Substitutions in a nanobody against a Maribacter DUF4251 protein

The target was a DUF4251 domain-containing protein from Maribacter sp., and the sequence used may be just one domain of it. The binder was a 117-residue nanobody. All structures and effects on binding described here were computed, and none was measured.

Target sequence: MLFKKTLLVYLLMGFVTIGNAQSKAERKKEKAEKALAAYNEFKSLVDSGSYIFKADWVTTAKGRSINIQSGNYHLKVEDGKAEGSLPYFGVSQSAGYGQAAGIAFNADTRDYKVKYNDKKRRATINMNIDAKDEKLQIIMNASAGGSSISVSSSRRNSIRYNGMITKL

Starting nanobody: QVQLQESGGGLVQPGGSLRLSCAASGSISSVYVVGWYRQAPGKQREPVAISYPDDEPDYAEPVKGRFTISRDNAQNKVYLQMNSLKPEDTAVYYCWLFNLALFKESWGQGTQVTVSS

Folding the sequences together gives this model.
Amino acid sequence: MLFKKTLLVYLLMGFVTIGNAQSKAERKKEKAEKALAAYNEFKSLVDSGSYIFKADWVTTAKGRSINIQSGNYHLKVEDGKAEGSLPYFGVSQSAGYGQAAGIAFNADTRDYKVKYNDKKRRATINMNIDAKDEKLQIIMNASAGGSSISVSSSRRNSIRYNGMITKL
Amino acid sequence: QVQLQESGGGLVQPGGSLRLSCAASGSISSVYVVGWYRQAPGKQREPVAISYPDDEPDYAEPVKGRFTISRDNAQNKVYLQMNSLKPEDTAVYYCWLFNLALFKESWGQGTQVTVSS
């Protein structure tokens, strides 16, 4: 009875030690497999050419950050077209009437290009948009875990958005 | 729809000060970006100062250090303190709100500021 109890304590201590080492290694392997699976899903989504970037934050040219989750701000890419509805703020030297109304467009993309970095599990997506009253260059740095877009304009200072890419 | 009414404009000598006030007809909440724009004769309307819900305001370079935007959400008012005024500041000044939830802006009627000796 006492010998069985003493052996059980040593087995439990040994099991906990071995279990911790195996469990830690198993958790790390599971995490790596989940990250790779998420990246492969992300690549498939980007390769489909049909996705939406939902903007959660905007950062102005002067570095001010605004939470914009209260709106439906986005950049949708579908079948070689891009539709955008993004707020714009700033005290620009290139200011004109309507600057406070934001960036809105629905147009064909030009020079659309995707580059993957498999080691870092990220993509860089470039496109040009001829909007109604300005030309836009959009550079997206995207991943399964988070994405940012930088929008350069022919009429106003560049601006950046942070958010997520998801299915349509 | 929030309606805006500016006041506090007028004629002032160079180096003088004015305080513009903007009364909003409804509640100004954390979903509003607020600002002041101005339009000089023959020029396009331009931003002067913009106040964000959770960050420091932005100022146009010609007014930085001289103008201060503030807001009083309890009284639904936006202010522009204008110090060290110059003839180049002569313009109609407009109060502006942007509703982040609705992607919609509202403009006031404007108030004239004239800086002349």
């Amino acid at each position: 009875m006492l010998f069985k109890k003493t052996l059980l304590v040593y087995l439990l201590m040994g099991f906990v030690t071995i279990g911790n080492a195996q469990s830690k290694a198993e958790r790390k392997k599971e995490k790596a497999e989940k990250a790779l699976a998420a990246y492969n899903e992300f690549k498939s989504l980007v390769d489909s050419g049909s996705y939406i970037f939902k903007a959660d934050w905007v950062t102005t040219a002067k570095g001010r950050s605004i939470n914009i989750q209260s709106g439906n701000y986005h950049l949708k890419v579908e079948d070689g077209k891009a539709e955008g509805s993004l707020p714009y703020f700033g005290v620009s030297q290139s200011a004109g009437y309507g600057q406070a109304a934001g960036i809105a467009f629905n147009a064909d993309t030009r020079d659309y290009k995707v580059k993957y970095n498999d080691k870092k599990r990220r993509a860089t997506i470039n496109m040009n948009i001829d909007a109604k009253d300005e030309k836009l260059q959009i550079i997206m740095n995207a991943s399964a875990g988070g994405s940012s877009i930088s929008v350069s304009s022919s009429r106003r200072n560049s601006i950046r958005y942070n958010g997520m890419i998801t299915k349509l | 729809q929030v309606q805006l009414q500016e006041s506090g404009g007028g004629l002032v000598q160079p180096g003088g000060s004015l305080r513009l006030s903007c009364a909003a007809s409804g509640s100004i909440s954390s979903v509003y970006v607020v600002g002041w724009y101005r339009q000089a004769p023959g020029k396009q309307r331009e931003p002067v100062a913009i106040s964000y819900p959770d960050d420091e305001p932005d100022y146009a370079e010609p007014v930085k250090g001289r103008f201060t935007i503030s807001r009083d959400n309890a009284q639904n008012k936006v202010y522009l303190q204008m110090n060290s005024l110059k003839p180049e500041d002569t313009a109609v000044y407009y109060c502006w709100l942007f509703n982040l939830a609705l992607f919609k802006e509202s403009w006031g009627q404007g108030t004239q500021v004239t800086v002349s000796s």

Residues are numbered sequentially along each chain, not by an antibody scheme. In the starting design, the binder's CDR2 lay against the target's Thr60 to Ile66 stretch, with Glu56 and Asp58 forming salt bridges to target Arg64. The binder's Val33, Tyr52, Trp96 and Phe98 gathered around target Phe89, while its Pro47 and Ile50 covered target Val91. CDR3 also reached the target's Ser70 and Tyr73. Each step modified the incumbent, the best design so far, and was compared with it.

The first step was D58Y in CDR2. Besides pairing with target Arg64, the binder's Asp58 had packed against that residue, Lys62 and Val91. Predicted binding was far weaker, and the starting design stayed. The variant could not be placed on the target with confidence. Probably a bulky, neutral ring was a poor replacement for a small acid between two basic side chains.

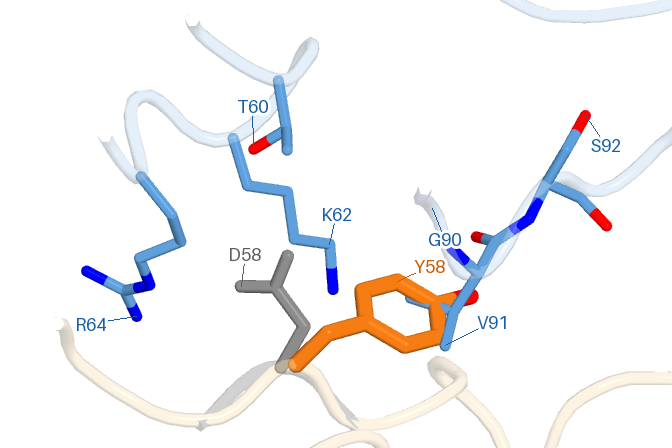
D58Y laid onto the earlier pose near target Lys62, Arg64 and Val91, with the old side chain gray, the new one orange and target residues blue. Dashes in these pictures mark polar contacts in a single prediction; the description keeps to bonds found in a majority of the models.

Next came L100I in CDR3, where Leu100 had touched the target's Ile66 and Phe89 and made a backbone hydrogen bond to its Tyr73. The substitution was predicted to boost binding, and the variant became the incumbent. Ile100 kept the hydrogen bond but packed against target Ile68 instead. Branching closer to the backbone may have suited the shape of this hydrophobic patch.

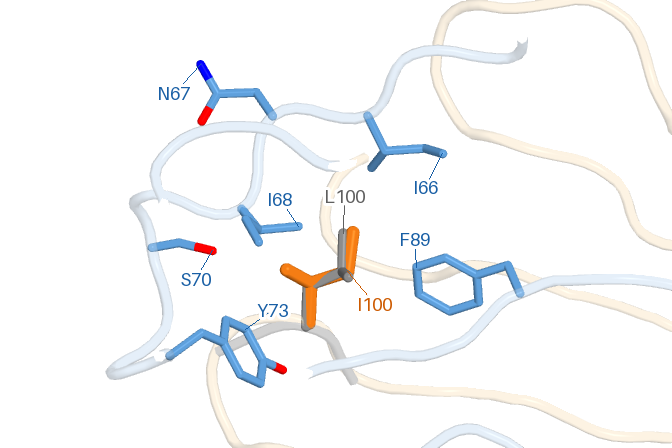
L100I among target Ile66, Ile68, Tyr73 and Phe89.

The third step, A101K, replaced a CDR3 alanine that rested on target Ser70. Predicted affinity was about the same, so the alanine was retained. The lysine also met Ser70, and the binder's Glu105 picked up a contact with target Ala101. The new charge found no partner and may simply have pointed into solvent.

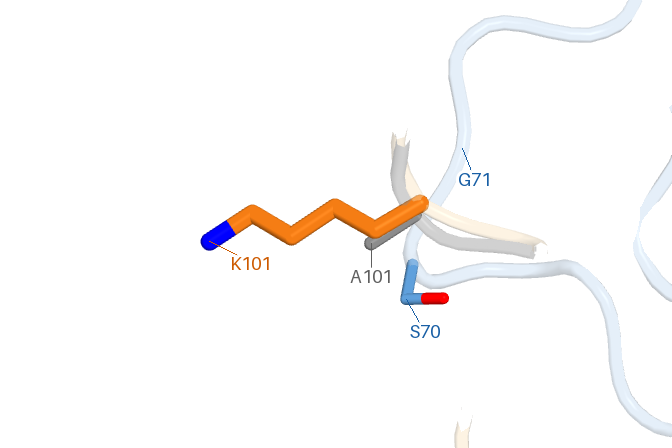
A101K beside target Ser70 and Gly71.

I100M then altered the binder residue that lay against target Ile68 and bonded through its backbone to Tyr73. The variant was expected to be a much weaker binder and was dropped. No reliable pose emerged. Methionine is hydrophobic too, so the patch seemed to need the compact, branched shape that leucine and isoleucine share.

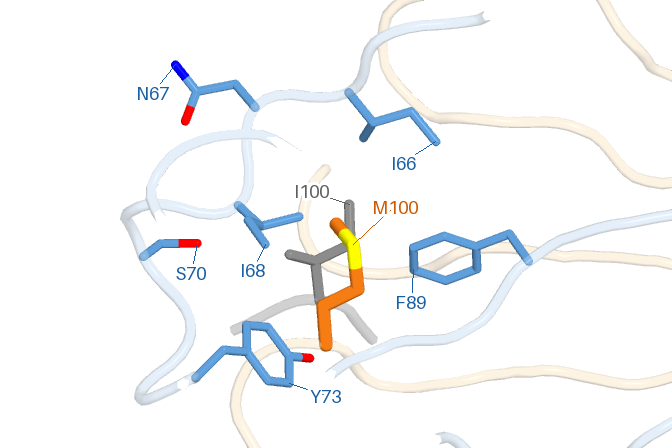
I100M near target Ile66, Ile68, Tyr73 and Phe89.

Step five combined D58E and Y59E in CDR2. Asp58 had sat among the target's Lys62, Arg64 and Val91, and Tyr59 had hydrogen-bonded to Lys62 through its backbone. Predicted affinity increased, and both substitutions were carried forward. Glu58 no longer formed the salt bridge to Arg64, but it kept the packing and added hydrogen bonds to target Thr60 and the backbone of Val91. Glu59 preserved the bond to Lys62. Elsewhere, the binder's Tyr52 gained a hydrogen bond to the backbone of target Gly90, and its Glu56 packed against Arg64. Longer reach at 58 and extra negative charge near a basic region were both plausible causes, and the step did not separate them.

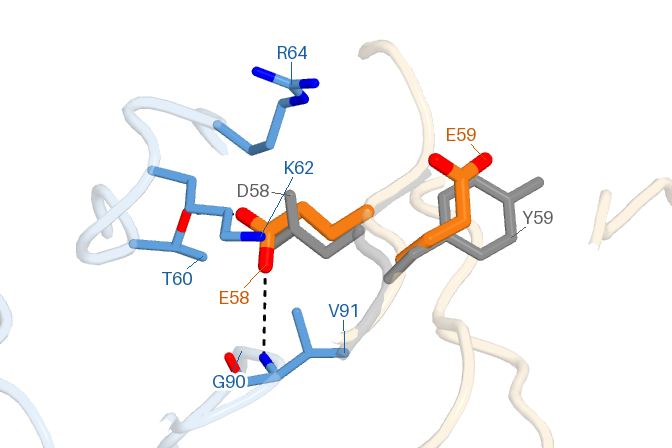
D58E and Y59E with target Thr60, Lys62, Arg64 and Val91.

The sixth step paired F98Y with F103A in CDR3. Phe98 had contacted the target's Pro87, Phe89 and Ala101, and Phe103 its Tyr73, Ser85, Leu86 and Gly102. Together they were predicted to boost binding, making this the new incumbent. Tyr98 stayed on Pro87 and Phe89 and formed a hydrogen bond to target Tyr73, while Ala103 touched only Tyr73. The added hydroxyl may have helped, and the smaller residue at 103 may have given it room, but neither substitution was tested alone.

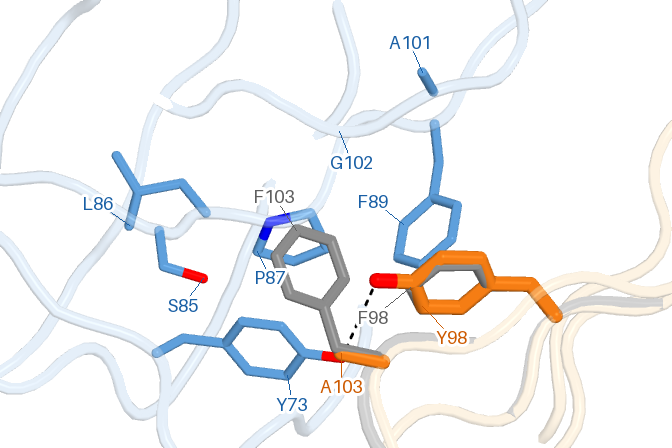
F98Y and F103A around target Tyr73, Pro87 and Phe89.

E59I in CDR2 and E105D in CDR3 followed. Glu59 had supplied the backbone bond to target Lys62, whereas Glu105 had only grazed the target's Ala100 and Ala101. Predicted affinity decreased sharply, and neither was kept. Ile59 lost that bond and just brushed target Val91, and Asp105 hardly reached target Ala101. The binder's Tyr98 gained packing on Tyr73, but its Lys64 came close to the like-charged target Lys62, and its framework Gln44 lost a hydrogen bond to the backbone of target Gly96. A beta-branched residue at 59 may have displaced the CDR2 backbone, though E105D could have contributed.

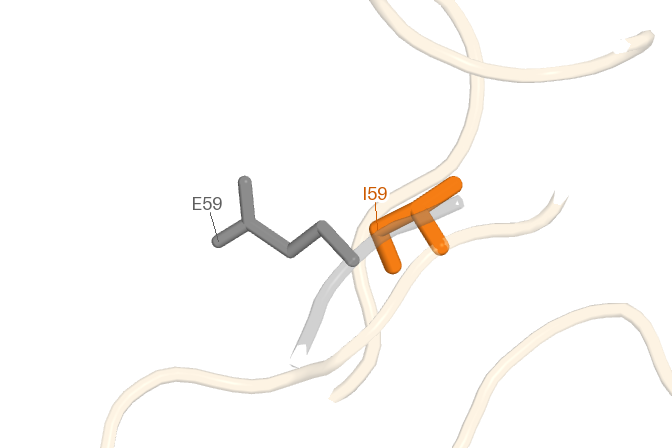
E59I, with no target residue close enough to be drawn.

Step eight made E58Q and Y98M. The binder's Glu58 had hydrogen-bonded to target Thr60 and Val91, and its Tyr98 had bonded to Tyr73 while lying on Pro87 and Phe89. The pair was predicted to diminish binding greatly, leaving the incumbent in place. The modelled complex was too uncertain to give contacts. Removing the charge near target Lys62 and Arg64, removing the ring near Phe89, or both could have been responsible.

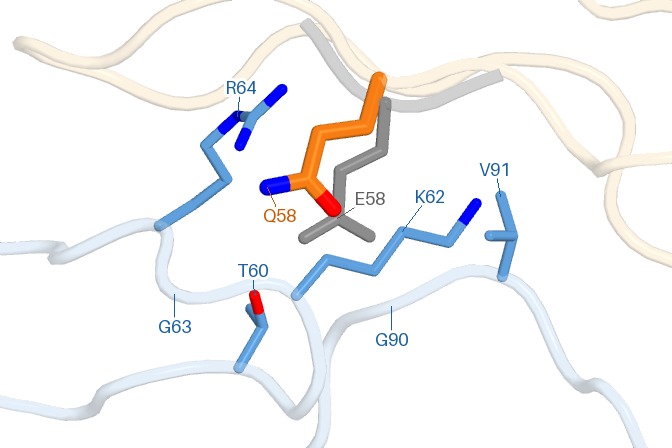
E58Q laid onto the earlier pose near target Thr60, Lys62, Arg64 and Val91.

In step nine, I100E put an acid in place of the CDR3 isoleucine that touched target Ile68. Predicted binding was much weaker, and Ile100 stayed. The variant had no dependable pose. A carboxylate would likely be costly to bury against this nonpolar surface.

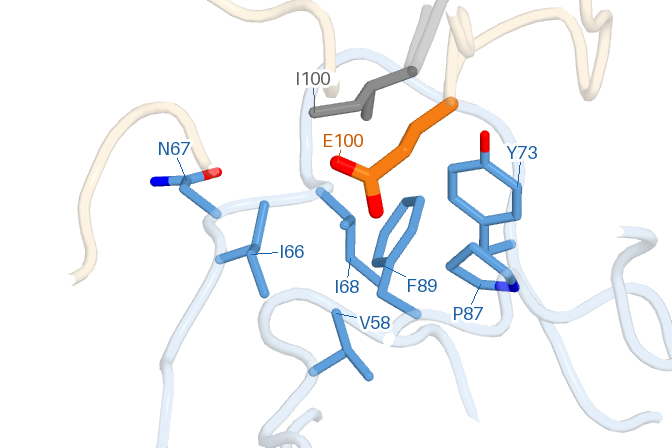
I100E laid onto the earlier pose near target Ile66, Ile68, Tyr73 and Phe89.

The tenth step was A101L, at the binder position resting on target Ser70. This was expected to be a far weaker binder and was set aside. Leu101 still touched Ser70, so the contacts did not explain the loss. Size alone seemed an unlikely cause, since lysine had been tolerated in an earlier incumbent. A branched, nonpolar side chain may have suited this polar spot less well.

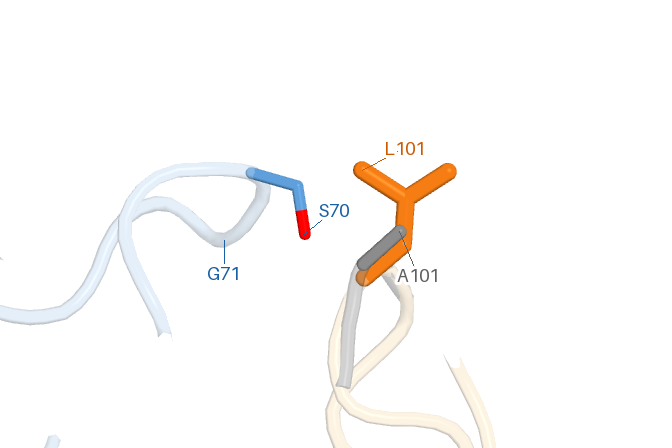
A101L beside target Ser70 and Gly71.

D55N and E59N came next, both in CDR2. Asp55 had packed on target Arg64 and hydrogen-bonded to the backbone of Ser65, and Glu59 had held its backbone bond to target Lys62. Predicted binding was essentially unchanged, and the incumbent stood. The asparagines reproduced these contacts, which suggested that neither position needed a negative charge.

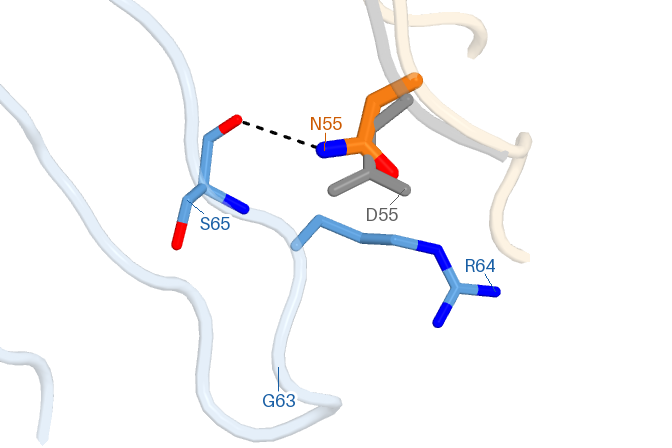
D55N alongside target Gly63, Arg64 and Ser65.

Step twelve, D55W, changed the same aspartate next to target Arg64 and Ser65. Predicted affinity decreased steeply, so it was not adopted. Trp55 kept the old contacts and added packing on Ser65, but its neighbours lost theirs. The binder's Glu56 stopped packing on Arg64, and its Pro57 and Glu59 lost their backbone bonds to Arg64 and Lys62. The large ring appeared to have levered CDR2 away from the target.

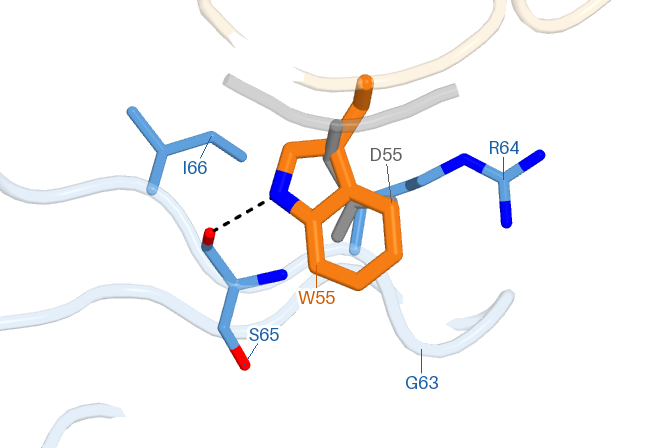
D55W near target Arg64, Ser65 and Ile66.

E58D and E59Y then restored the starting residues at two CDR2 positions, where Glu58 had bonded to target Thr60 and Val91, and Glu59 to Lys62. The reversal was predicted to diminish binding, and the glutamates stayed. Asp58 regained the salt bridge with target Arg64 but lost both hydrogen bonds, while Tyr59 kept the backbone bond. The binder's Glu61 lost its salt bridge to target Lys62, and binder Lys64 moved near that same lysine. As in step five, the glutamate pair seemed to fit this region better, even without a salt bridge from position 58.

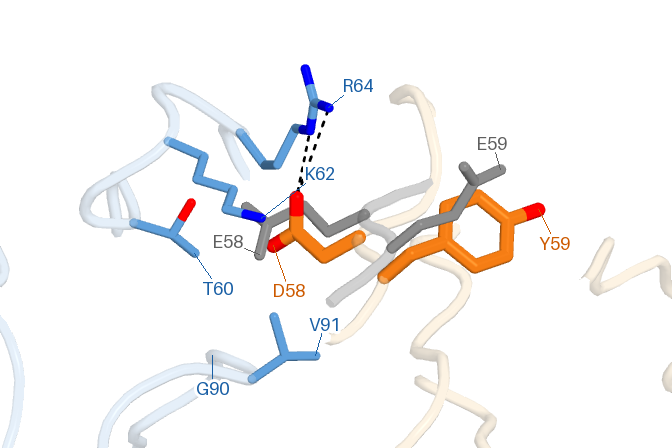
E58D and E59Y with target Thr60, Lys62, Arg64 and Val91.

Step fourteen was N99D, at a CDR3 residue that only skimmed target Tyr73. Predicted affinity held roughly level, and Asn99 was kept. Asp99 made the same marginal contact, probably too peripheral for its charge to matter.

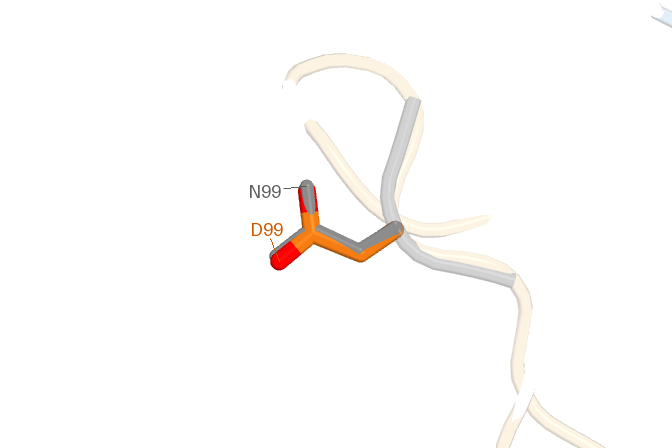
N99D, with no target residue near enough to be drawn.

Step fifteen joined Y98R and A101V in CDR3. Tyr98 had engaged the target's Tyr73, Pro87 and Phe89, and the binder's Ala101 had touched Ser70. Predicted binding was far weaker, and the incumbent was retained. The variant's position on the target was uncertain. Arginine brought a charge to a largely nonpolar site, and valine was branched and nonpolar like the leucine tried at 101, so either could have done the damage.

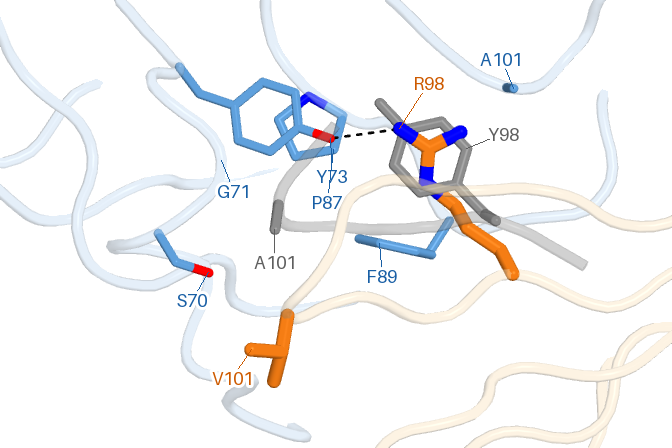
Y98R and A101V near target Ser70, Tyr73, Pro87 and Phe89.

The best design overall was the one from step six, carrying D58E, Y59E, F98Y, L100I and F103A. It was expected to be a much stronger binder than the start, and its interface was modelled with confidence. That interface also included framework contacts from the binder's Tyr37, Gln44 and Arg45 to the target loop spanning Gly96 to Ala100.

Final nanobody: QVQLQESGGGLVQPGGSLRLSCAASGSISSVYVVGWYRQAPGKQREPVAISYPDDEPEEAEPVKGRFTISRDNAQNKVYLQMNSLKPEDTAVYYCWLYNIALAKESWGQGTQVTVSS

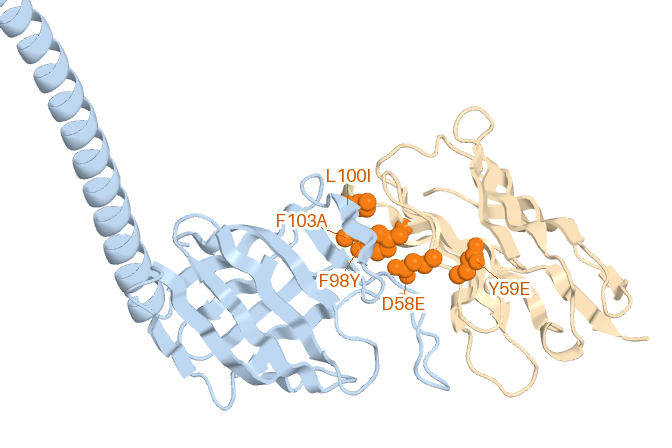
The whole final complex, with the target pale blue, the binder pale orange and the side chains that differ from the start as orange spheres.

Against this target, the predictions favored a CDR2 lying close along target Lys62 to Ser65, with its backbone hydrogen bonds intact. They favored an acid at binder position 58, best as a glutamate reaching target Thr60 and Val91 and accompanied by Glu59, and a small polar residue at 55. In CDR3 they favored a branched aliphatic residue at 100, preferably isoleucine against target Ile68, and tyrosine at 98 on target Pro87 and Phe89, together with alanine at 103. Alanine sufficed at 101, and 99 accepted asparagine or aspartate. The binder's Val33, Ile50, Tyr52 and Trp96 covered target Phe89 and Val91 but were never varied. The predictions argued against large aromatics at 55 or 58, methionine or glutamate at 100, and leucine at 101. Less certainly, because these came only in pairs, they also disfavored glutamine at 58, isoleucine at 59, loss of the ring at 98, valine at 101 and aspartate at 105.